Side-chain chemistry of a minibinder against methylglyoxal synthase

The target was methylglyoxal synthase from Treponema socranskii, or possibly one domain of it. The site was a mostly helical surface bordered by loops, mixing charged, polar and hydrophobic side chains.

Target sequence: MRRKLRIALVAHDNRKADIVDWALNNAEMLSQHRLFGTGTTGTLVRESFMKRGIASDITCMHSGPMGGDAEIAALVVRKEIDFAVFFIDDLNPQPHEADIQMLLRQCRIHNIPIACNRYSADLMITSSLWDDAGYVPKDPIYAPFDRKAFEESLKVKE

Starting binder, 89 residues: GLERRRRALIAAIEKFMGDVAYWVARGKAAGDKEFTEFMEWLYSEGRDKRAVLLNVRNPEVLEVVLNVFTRKLKELKKEFREGVRKFLS

Computed backbone of the complex, before any changes:
């Protein structure tokens, strides 16, 4: 049984052309789902789909400098994102790096799949699990750090 | 063709960014935080569009980018001129 997904599309500046190209190459599949993109990325994906005559359900957030990455991170925290595609540029300084790192952290905490490059994104969207409504992922187990118990564990028993 | 349009739009964005950078310096010298932040935002919008133009390889995507960014640059230039006018008044 297939389900409609909520997919975040985010990219560092030098990777935006690639994520738009990736989205266009997968437009028939992506158009079946709800998309969220930051300013430039969201706009270019929407316009590219329109040029091909493909209807899209895409919400364009603010630009990254205006808080668009934080808007998407908030959706992740509220469990309103199913998958993230986030093309990272590790070779250049990023002007809003903190918002980006927060988004990545929230995806990991909430067990949201993240594709940080094109090959990973291709593998993600071809998985039989991608839109399988019957699949329930096992969430990571988080236990609060207990400083007292940890300190007691360091003591040698007689 | 598309490559000539790409080069021309990149040059126009670079000129816009240079013009904006001058006013970032003017805003800082005047201690005008609001104006300075607005000019810095305009600069970042130019840098963002320049990065996309430099990296797009698919001609179909390039055509969309050229159309969208040509319109957006006109809008940014209007905001820039209005911002400078208010700063000088």
């Amino acid at each position: 049984m297939r389900r409609k997904l909520r997919i975040a599309l985010v990219a560092h500046d030098n990777r935006k052309a690639d994520i738009v190209d990736w989205a266009l190459n997968n437009a028939e599949m992506l158009s079946q789902h709800r998309l969220f993109g930051t300013g430039t990325t969201g706009t270019l994906v929407r316009e590219s789909f329109m040029k091909r005559g493909i209807a899209s359900d895409i919400t364009c957030m603010h630009s990254g400098p205006m808080g668009g990455d934080a808007e998407i991170a908030a959706l992740v925290v509220r469990k309103e994102i199913d998958f993230a595609v986030f093309f990272i540029d590790d070779l250049n300084p990023q002007p809003h790096e903190a918002d980006i790192q927060m988004l990545l952290r929230q995806c990991r905490i909430h067990n949201i799949p993240i594709a940080c490059n094109r090959y990973s994104a291709d593998l993600m969207i071809t998985s039989s699990l991608w839109d399988d409504a019957g699949y329930v992922p096992k969430d990571p187990i988080y236990a609060p750090f207990d400083r007292k118990a940890f300190e007691e564990s360091l003591k040698v028993k007689e | 063709g598309l490559e000539r349009r790409r080069r021309a739009l990149i040059a126009a964005i670079e000129k816009f960014m240079g013009d904006v950078a001058y006013w970032v310096a003017r805003g800082k010298a005047a201690g005008d935080k609001e104006f300075t932040e607005f000019m810095e935002w305009l600069y970042s919008e130019g840098r963002d569009k320049r990065a996309v133009l430099l990296n797009v390889r698919n001609p179909e995507v390039l055509e969309v980018v050229l159309n969208v960014f040509t319109r957006k640059l006109k809008e940014l230039k209007k905001e820039f001129r209005e911002g400078v006018r208010k700063f000088l008044s």

The binder's second helix lay along target Asp13, Asn14, Lys16 and Thr40, and its third along target Asp21, Leu24 and the stretch from Thr40 to Arg52. All structures and binding outcomes here were computed, and none was measured. Each variant was made from, and compared with, the best binder so far, called the template.

1. The first variant carried E45H/V56E/E60D/V61Y. Binder Glu45 and Val56 had grazed target Ser63 and Ala17, respectively. Binder Glu60 had lain against target Leu24 and paired with Arg52, while binder Val61 rested on target Asp21. When these replacements were introduced, predicted binding was greatly weakened, and no reliable pose emerged. A shorter acid may have strained the salt bridge, or tyrosine may have crowded the interface, but the effects could not be separated.

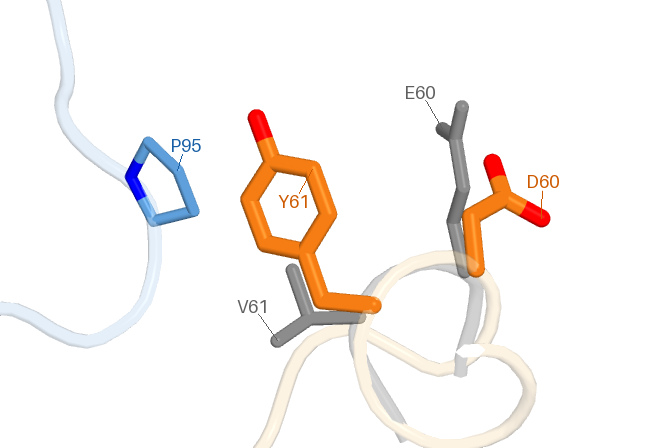
V61Y and E60D near target Pro95, with the old binder laid onto the new pose, old side chains in gray, new ones in orange and target residues in blue. Here and below, any dashes link polar atoms that lie close in one sampled model; the text follows the consensus of the predictions, so the two can differ.

2. Next came W41Y/D48E/V65A/V68Y. Binder Trp41 had touched target Met66, and binder Asp48 had paired with target Lys16 and hydrogen-bonded to Thr40, close to the like-charged Asp13. Both valines had met target Leu44, with Val68 also reaching target Glu47. The predicted outcome was an improvement, and this variant became the template. Binder Glu48 kept the polar contacts and added packing against target Asp13 and Lys16, plausibly through its extra methylene. Binder Tyr41 stayed on target Met66, Ala65 only brushed target Leu44, and Tyr68 settled on target Thr43. Binder Arg71 gained a salt bridge to target Glu47, although some packing on target Lys51 and Arg52 was lost. No single replacement could be credited.

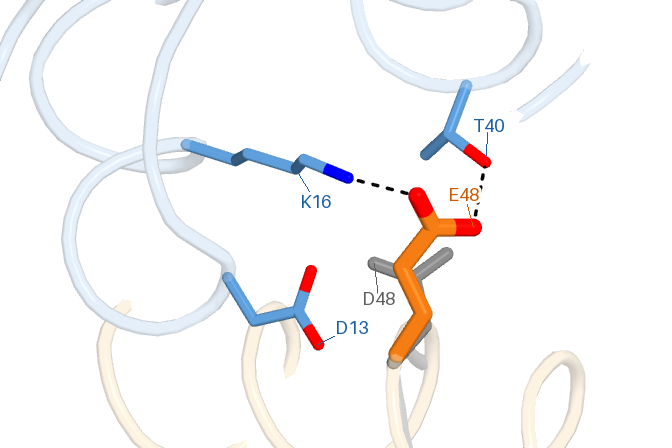
D48E with target Asp13, Lys16 and Thr40.

3. E48H/V52R/N58Y/Y68W altered the new Glu48 and Tyr68, along with Val52, which lay on target Lys16, and Asn58, which hydrogen-bonded to target Asp21. This binder was predicted to underperform the template badly and could not be placed with confidence. Removing an acid beside target Lys16 while adding an arginine may have turned attraction into repulsion.

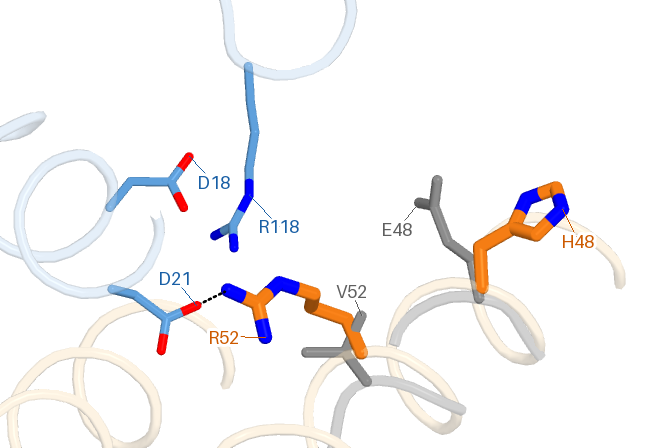
V52R and E48H with target Asp18, Asp21 and Arg118, the old binder laid onto the new pose.

4. G18A/V52I changed a first-helix glycine with no lasting target contact and the valine against target Lys16. Compared with the template, the pair produced about equivalent predicted binding and was not kept. Binder Ile52 reached target Leu44 as well as Lys16, but the added hydrophobic contact brought no evident benefit in this combination.

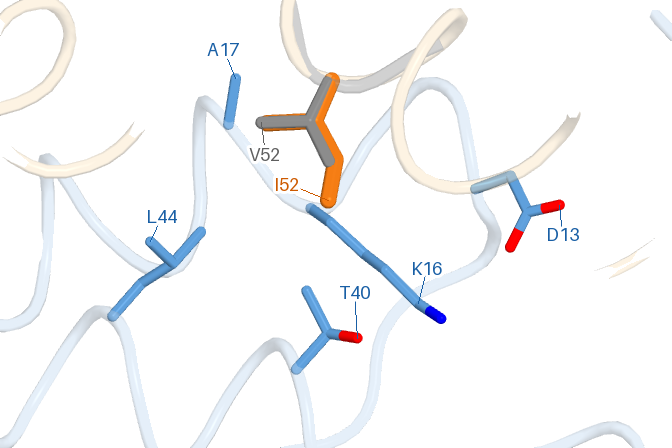
V52I among target Asp13, Lys16, Ala17, Thr40 and Leu44.

5. E60W/V64R replaced the glutamate that touched target Leu24 and paired with Arg52, and a valine nestled among target Leu44, Glu47, Ser48 and Lys51. The computed verdict was much worse binding, without a dependable pose. Tryptophan could not supply the salt bridge, and a long, positive arginine probably fitted poorly in a close-packed spot beside target Lys51.

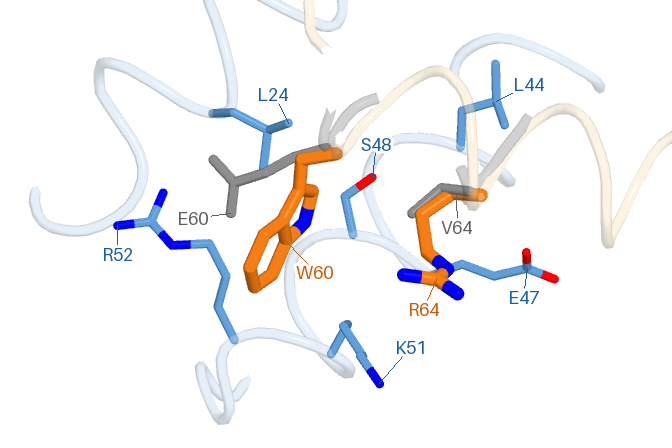
V64R and E60W with target Leu24, Leu44, Glu47, Ser48, Lys51 and Arg52.

6. Before E45Q/N55Y/V61L/Y68S, binder Glu45 and Asn55 had hydrogen-bonded to target Ser63 and Asn14, while binder Val61 and Tyr68 leaned on target Val20 and Thr43. With these replacements, modelled binding was weakened. Both hydrogen bonds disappeared: Gln45 only grazed target Thr40, and Tyr55 simply rested on target Asn14. Leu61 added contact with target Asp21, and Ser68 bonded to target Glu47. Elsewhere, binder Tyr41 moved from target Met66 to Ser63 and Gly64, and binder Val52 and Asn58 lost their contacts with target Lys16 and Asp21. The losses apparently outweighed the gains.

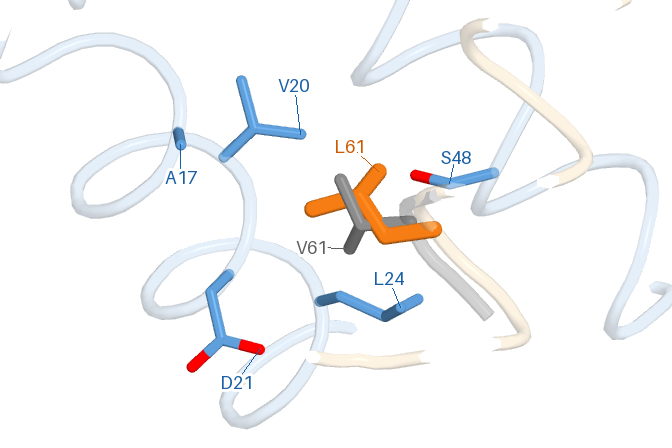
V61L with target Ala17, Val20, Asp21, Leu24 and Ser48.

7. A51H/F69W enlarged two binder residues, the alanine against target Asp13 and the phenylalanine against target Thr40 and Leu44. The outcome was a steep decline in predicted binding, and the placement of the binder became uncertain. One or both positions may have lacked room for a larger side chain.

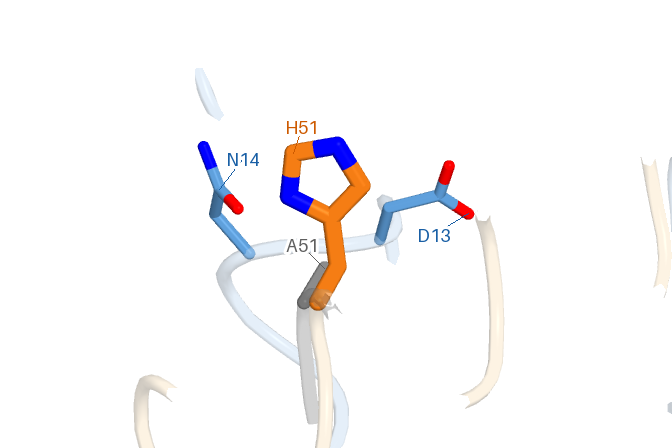
A51H beside target Asp13 and Asn14.

8. E60W/A65I changed the binder's partner for target Arg52 and Leu24, together with the alanine that skimmed target Leu44. The variant was predicted to underperform the template. Trp60 spread across target Leu24, Ser48, Lys51 and Arg52, and both Ile65 and binder Tyr68 met target Leu44, while binder Val61 shifted from target Val20 to Asp21. The extra packing seemingly did not repay the loss of the salt bridge.

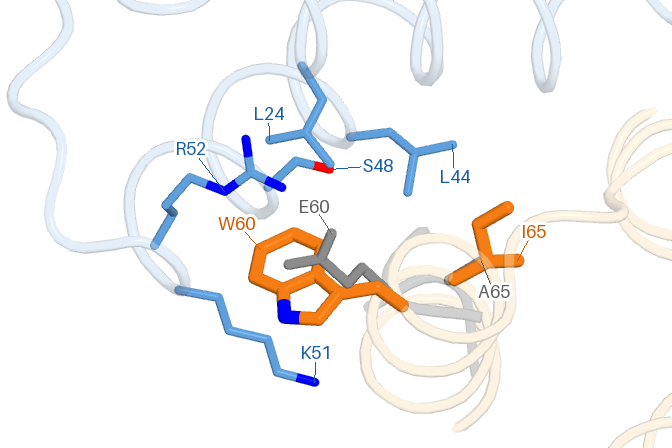
E60W and A65I with target Leu24, Leu44, Ser48, Lys51 and Arg52.

9. E45D/N55M/V56M/V64T affected the hydrogen-bond partners of target Ser63 and Asn14, the valine grazing target Ala17, and the valine set against the target helix around Glu47. It produced far looser predicted binding than the template, with no trustworthy pose. Aspartate may have been too short to reach target Ser63, and methionine lacked the amide that had bonded to target Asn14.

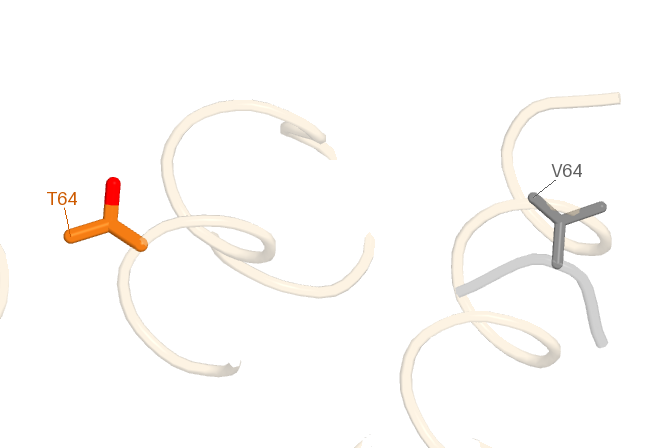
V64T, with the old binder laid onto the new pose.

10. E45S/V61H replaced the glutamate bonded to target Ser63 and the valine touching target Val20. The predicted verdict was sharply worsened binding, and the complex could not be modelled reliably. Serine probably lacked the reach of glutamate, and a polar imidazole may have suited the hydrophobic target Val20 poorly.

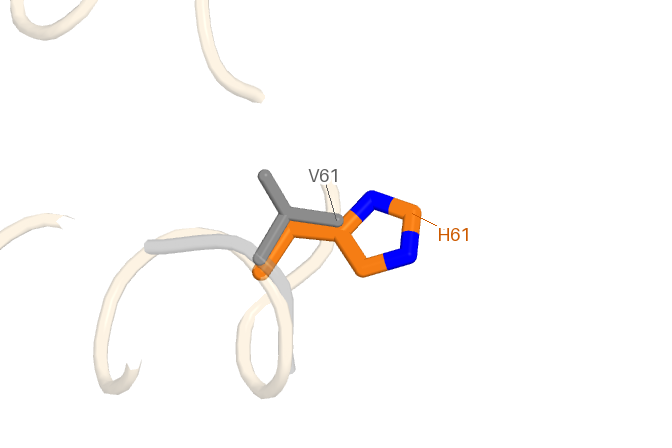
V61H, with the old binder superimposed on the new pose.

11. V52I/V61I added one carbon each to the binder valines on target Lys16 and Val20. When the pair was introduced, predicted binding improved slightly, and the variant became the template. Ile52 again reached target Leu44, and Ile61 covered target Val20, Asp21 and Leu24, the last of which binder Glu60 no longer touched. Modest growth that kept the branched, aliphatic shape seemed to fill spare room. The neutral result of variant 4 pointed toward Ile61 as the helpful change, although G18A clouded that comparison.

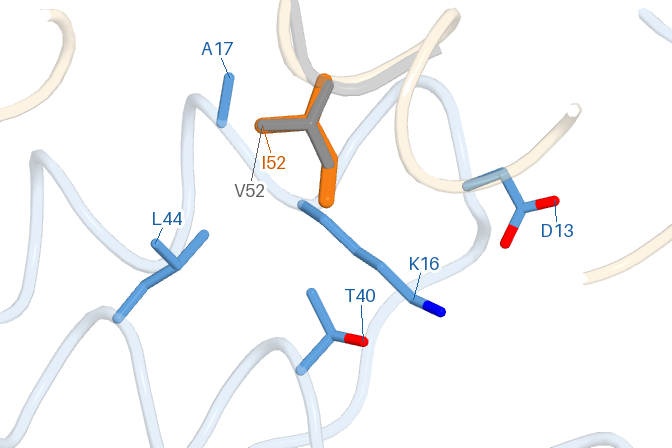
V52I with target Asp13, Lys16, Ala17, Thr40 and Leu44.

12. Y41F/F69Y removed a hydroxyl from the binder ring on target Met66 and added one to the ring on target Thr40 and Leu44. The result was a large decline in computed binding, with no convincing pose. Burying an unpaired hydroxyl at binder position 69 could have been costly, but the contacts did not establish why such small changes mattered so much.

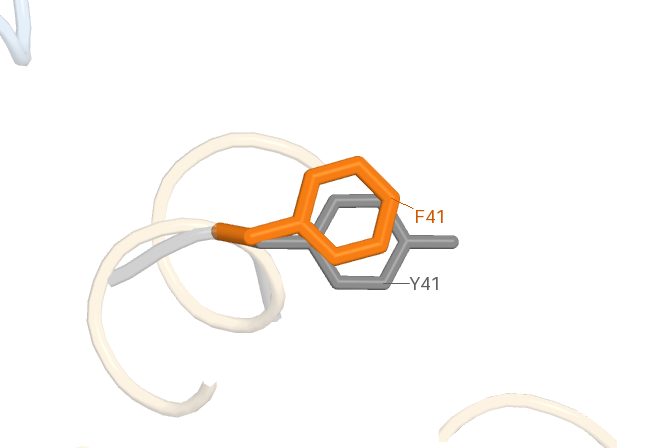
Y41F, with the old binder laid onto the new pose.

13. E48H/I52H/V56Y/Y68P changed the acid paired with target Lys16, the isoleucine spanning target Lys16 and Leu44, the valine now resting on target Ala17, and the tyrosine on target Thr43. This binder was predicted to fall far short of the template, and its position was unresolved. As in variant 3, E48H removed the charge behind a salt bridge. Proline, which lacks a backbone amide hydrogen, may also have distorted the third helix.

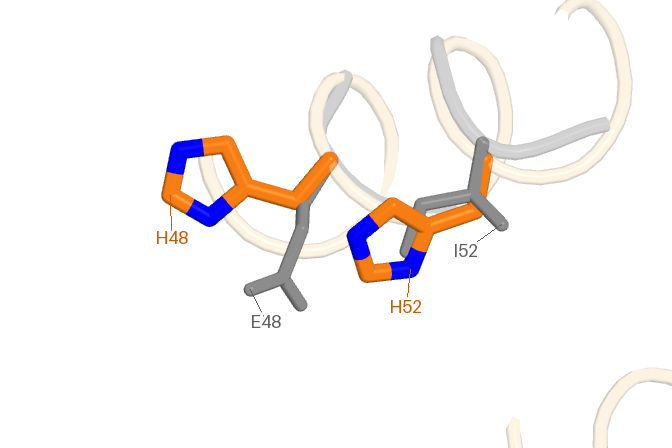
E48H and I52H, with the old binder superimposed on the new pose.

14. A25K/S89Q altered a first-helix residue and the binder's last residue, neither in steady contact with the target. It produced slightly tighter predicted binding and was carried forward as the template. Neither new side chain engaged the target consistently, and binder Arg47 eased away from target Pro95, so the contacts did not explain the gain.

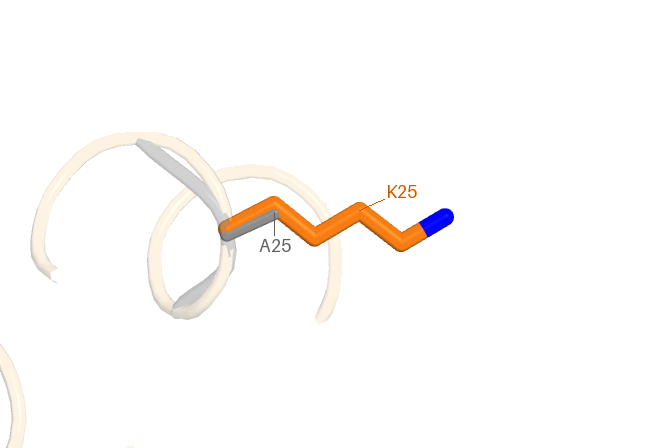
A25K in the binder.

15. E63W/Y68H replaced the glutamate paired with target Lys51 and the tyrosine against target Thr43. The verdict on predicted binding was roughly steady, and the template was retained. Trp63 lay against target Lys51, and His68 stayed on target Thr43. Binder Arg47 gained a salt bridge to target Asp13 and contact with Pro95, while binder Lys49 and Asn55 lost hydrogen bonds to target Thr40 and Asn14. Gains and losses may have cancelled.

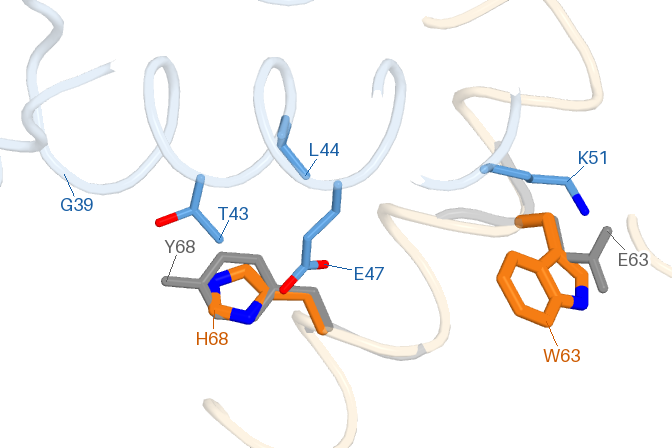
Y68H and E63W with target Gly39, Thr43, Leu44, Glu47 and Lys51.

16. A51H/I52W changed the alanine against target Asp13 and Asn14 and the isoleucine against target Lys16 and Leu44. With both introduced, predicted binding was greatly weakened. His51 hydrogen-bonded to target Asn14, and Trp52 touched a broad patch including target Lys16, Val20, Thr40 and Leu44. However, binder Glu48 lost its packing against target Asp13 and Lys16. The bulky rings may have disturbed the seating of the second helix even as they made new contacts.

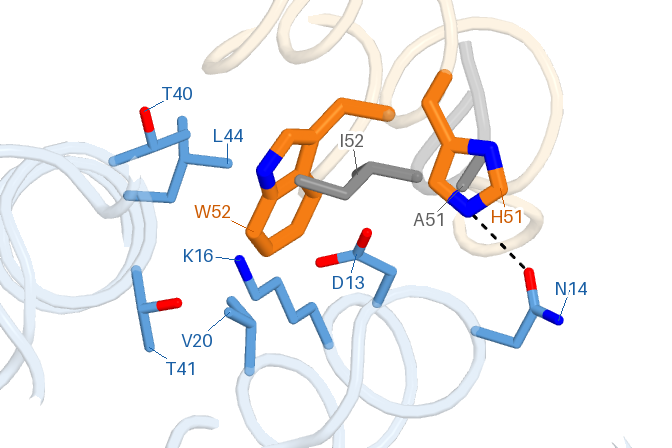
I52W and A51H with target Asp13, Asn14, Lys16, Val20, Thr40, Thr41 and Leu44.

17. R47K/V56Y replaced an arginine in light contact with target Asp13 and Pro95, and the loop valine on target Ala17. The predicted outcome was a severe decline, without a reliable pose. Tyrosine may have been too large for this spot. Every variant that replaced binder Val56 fared badly, though none changed it alone.

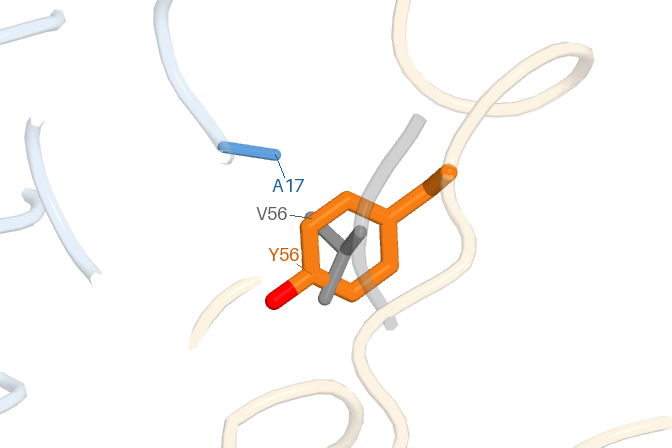
V56Y beside target Ala17.

The best design overall was variant 14, which was predicted to bind far better than the starting binder and had a confidently modelled interface. It combined W41Y/D48E/V65A/V68Y, V52I/V61I and A25K/S89Q.

Final sequence: GLERRRRALIAAIEKFMGDVAYWVKRGKAAGDKEFTEFMEYLYSEGREKRAILLNVRNPEILEVALNYFTRKLKELKKEFREGVRKFLQ

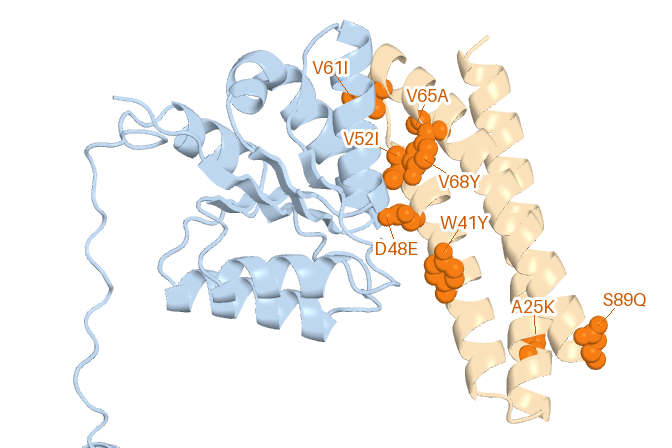
The whole final complex, with the target in pale blue, the binder in pale orange and side chains that differ from the start as orange spheres.

Because replacements always came in groups, the preferences of individual positions remained inferences. At the centre of the interface, the predictions favored closely fitted hydrophobic side chains: binder Ile52 and Phe69 on target Leu44, binder Ile61 on target Val20 and Leu24, and the small binder Ala51 and Val56 against target Asp13 and Ala17. The best design also placed aromatic rings at binder positions 41 and 68, against target Met66 and Thr43, and kept positions 64 and 65 compact.

Around this centre, the predictions favored complementary charges, with binder Glu48 and Glu60 facing target Lys16 and Arg52, and binder Arg71 facing target Glu47. The salt bridge from binder Glu63 appeared more dispensable. Binder Glu45, Asn55 and Asn58 supplied hydrogen bonds to target Ser63, Asn14 and Asp21, respectively. The predictions disfavored variants that put bulky side chains at binder positions 51, 52 or 56, polar rings at 61 or proline in the third helix, as well as those that gave up Phe69, Val64 or the glutamates at 45, 48 and 60.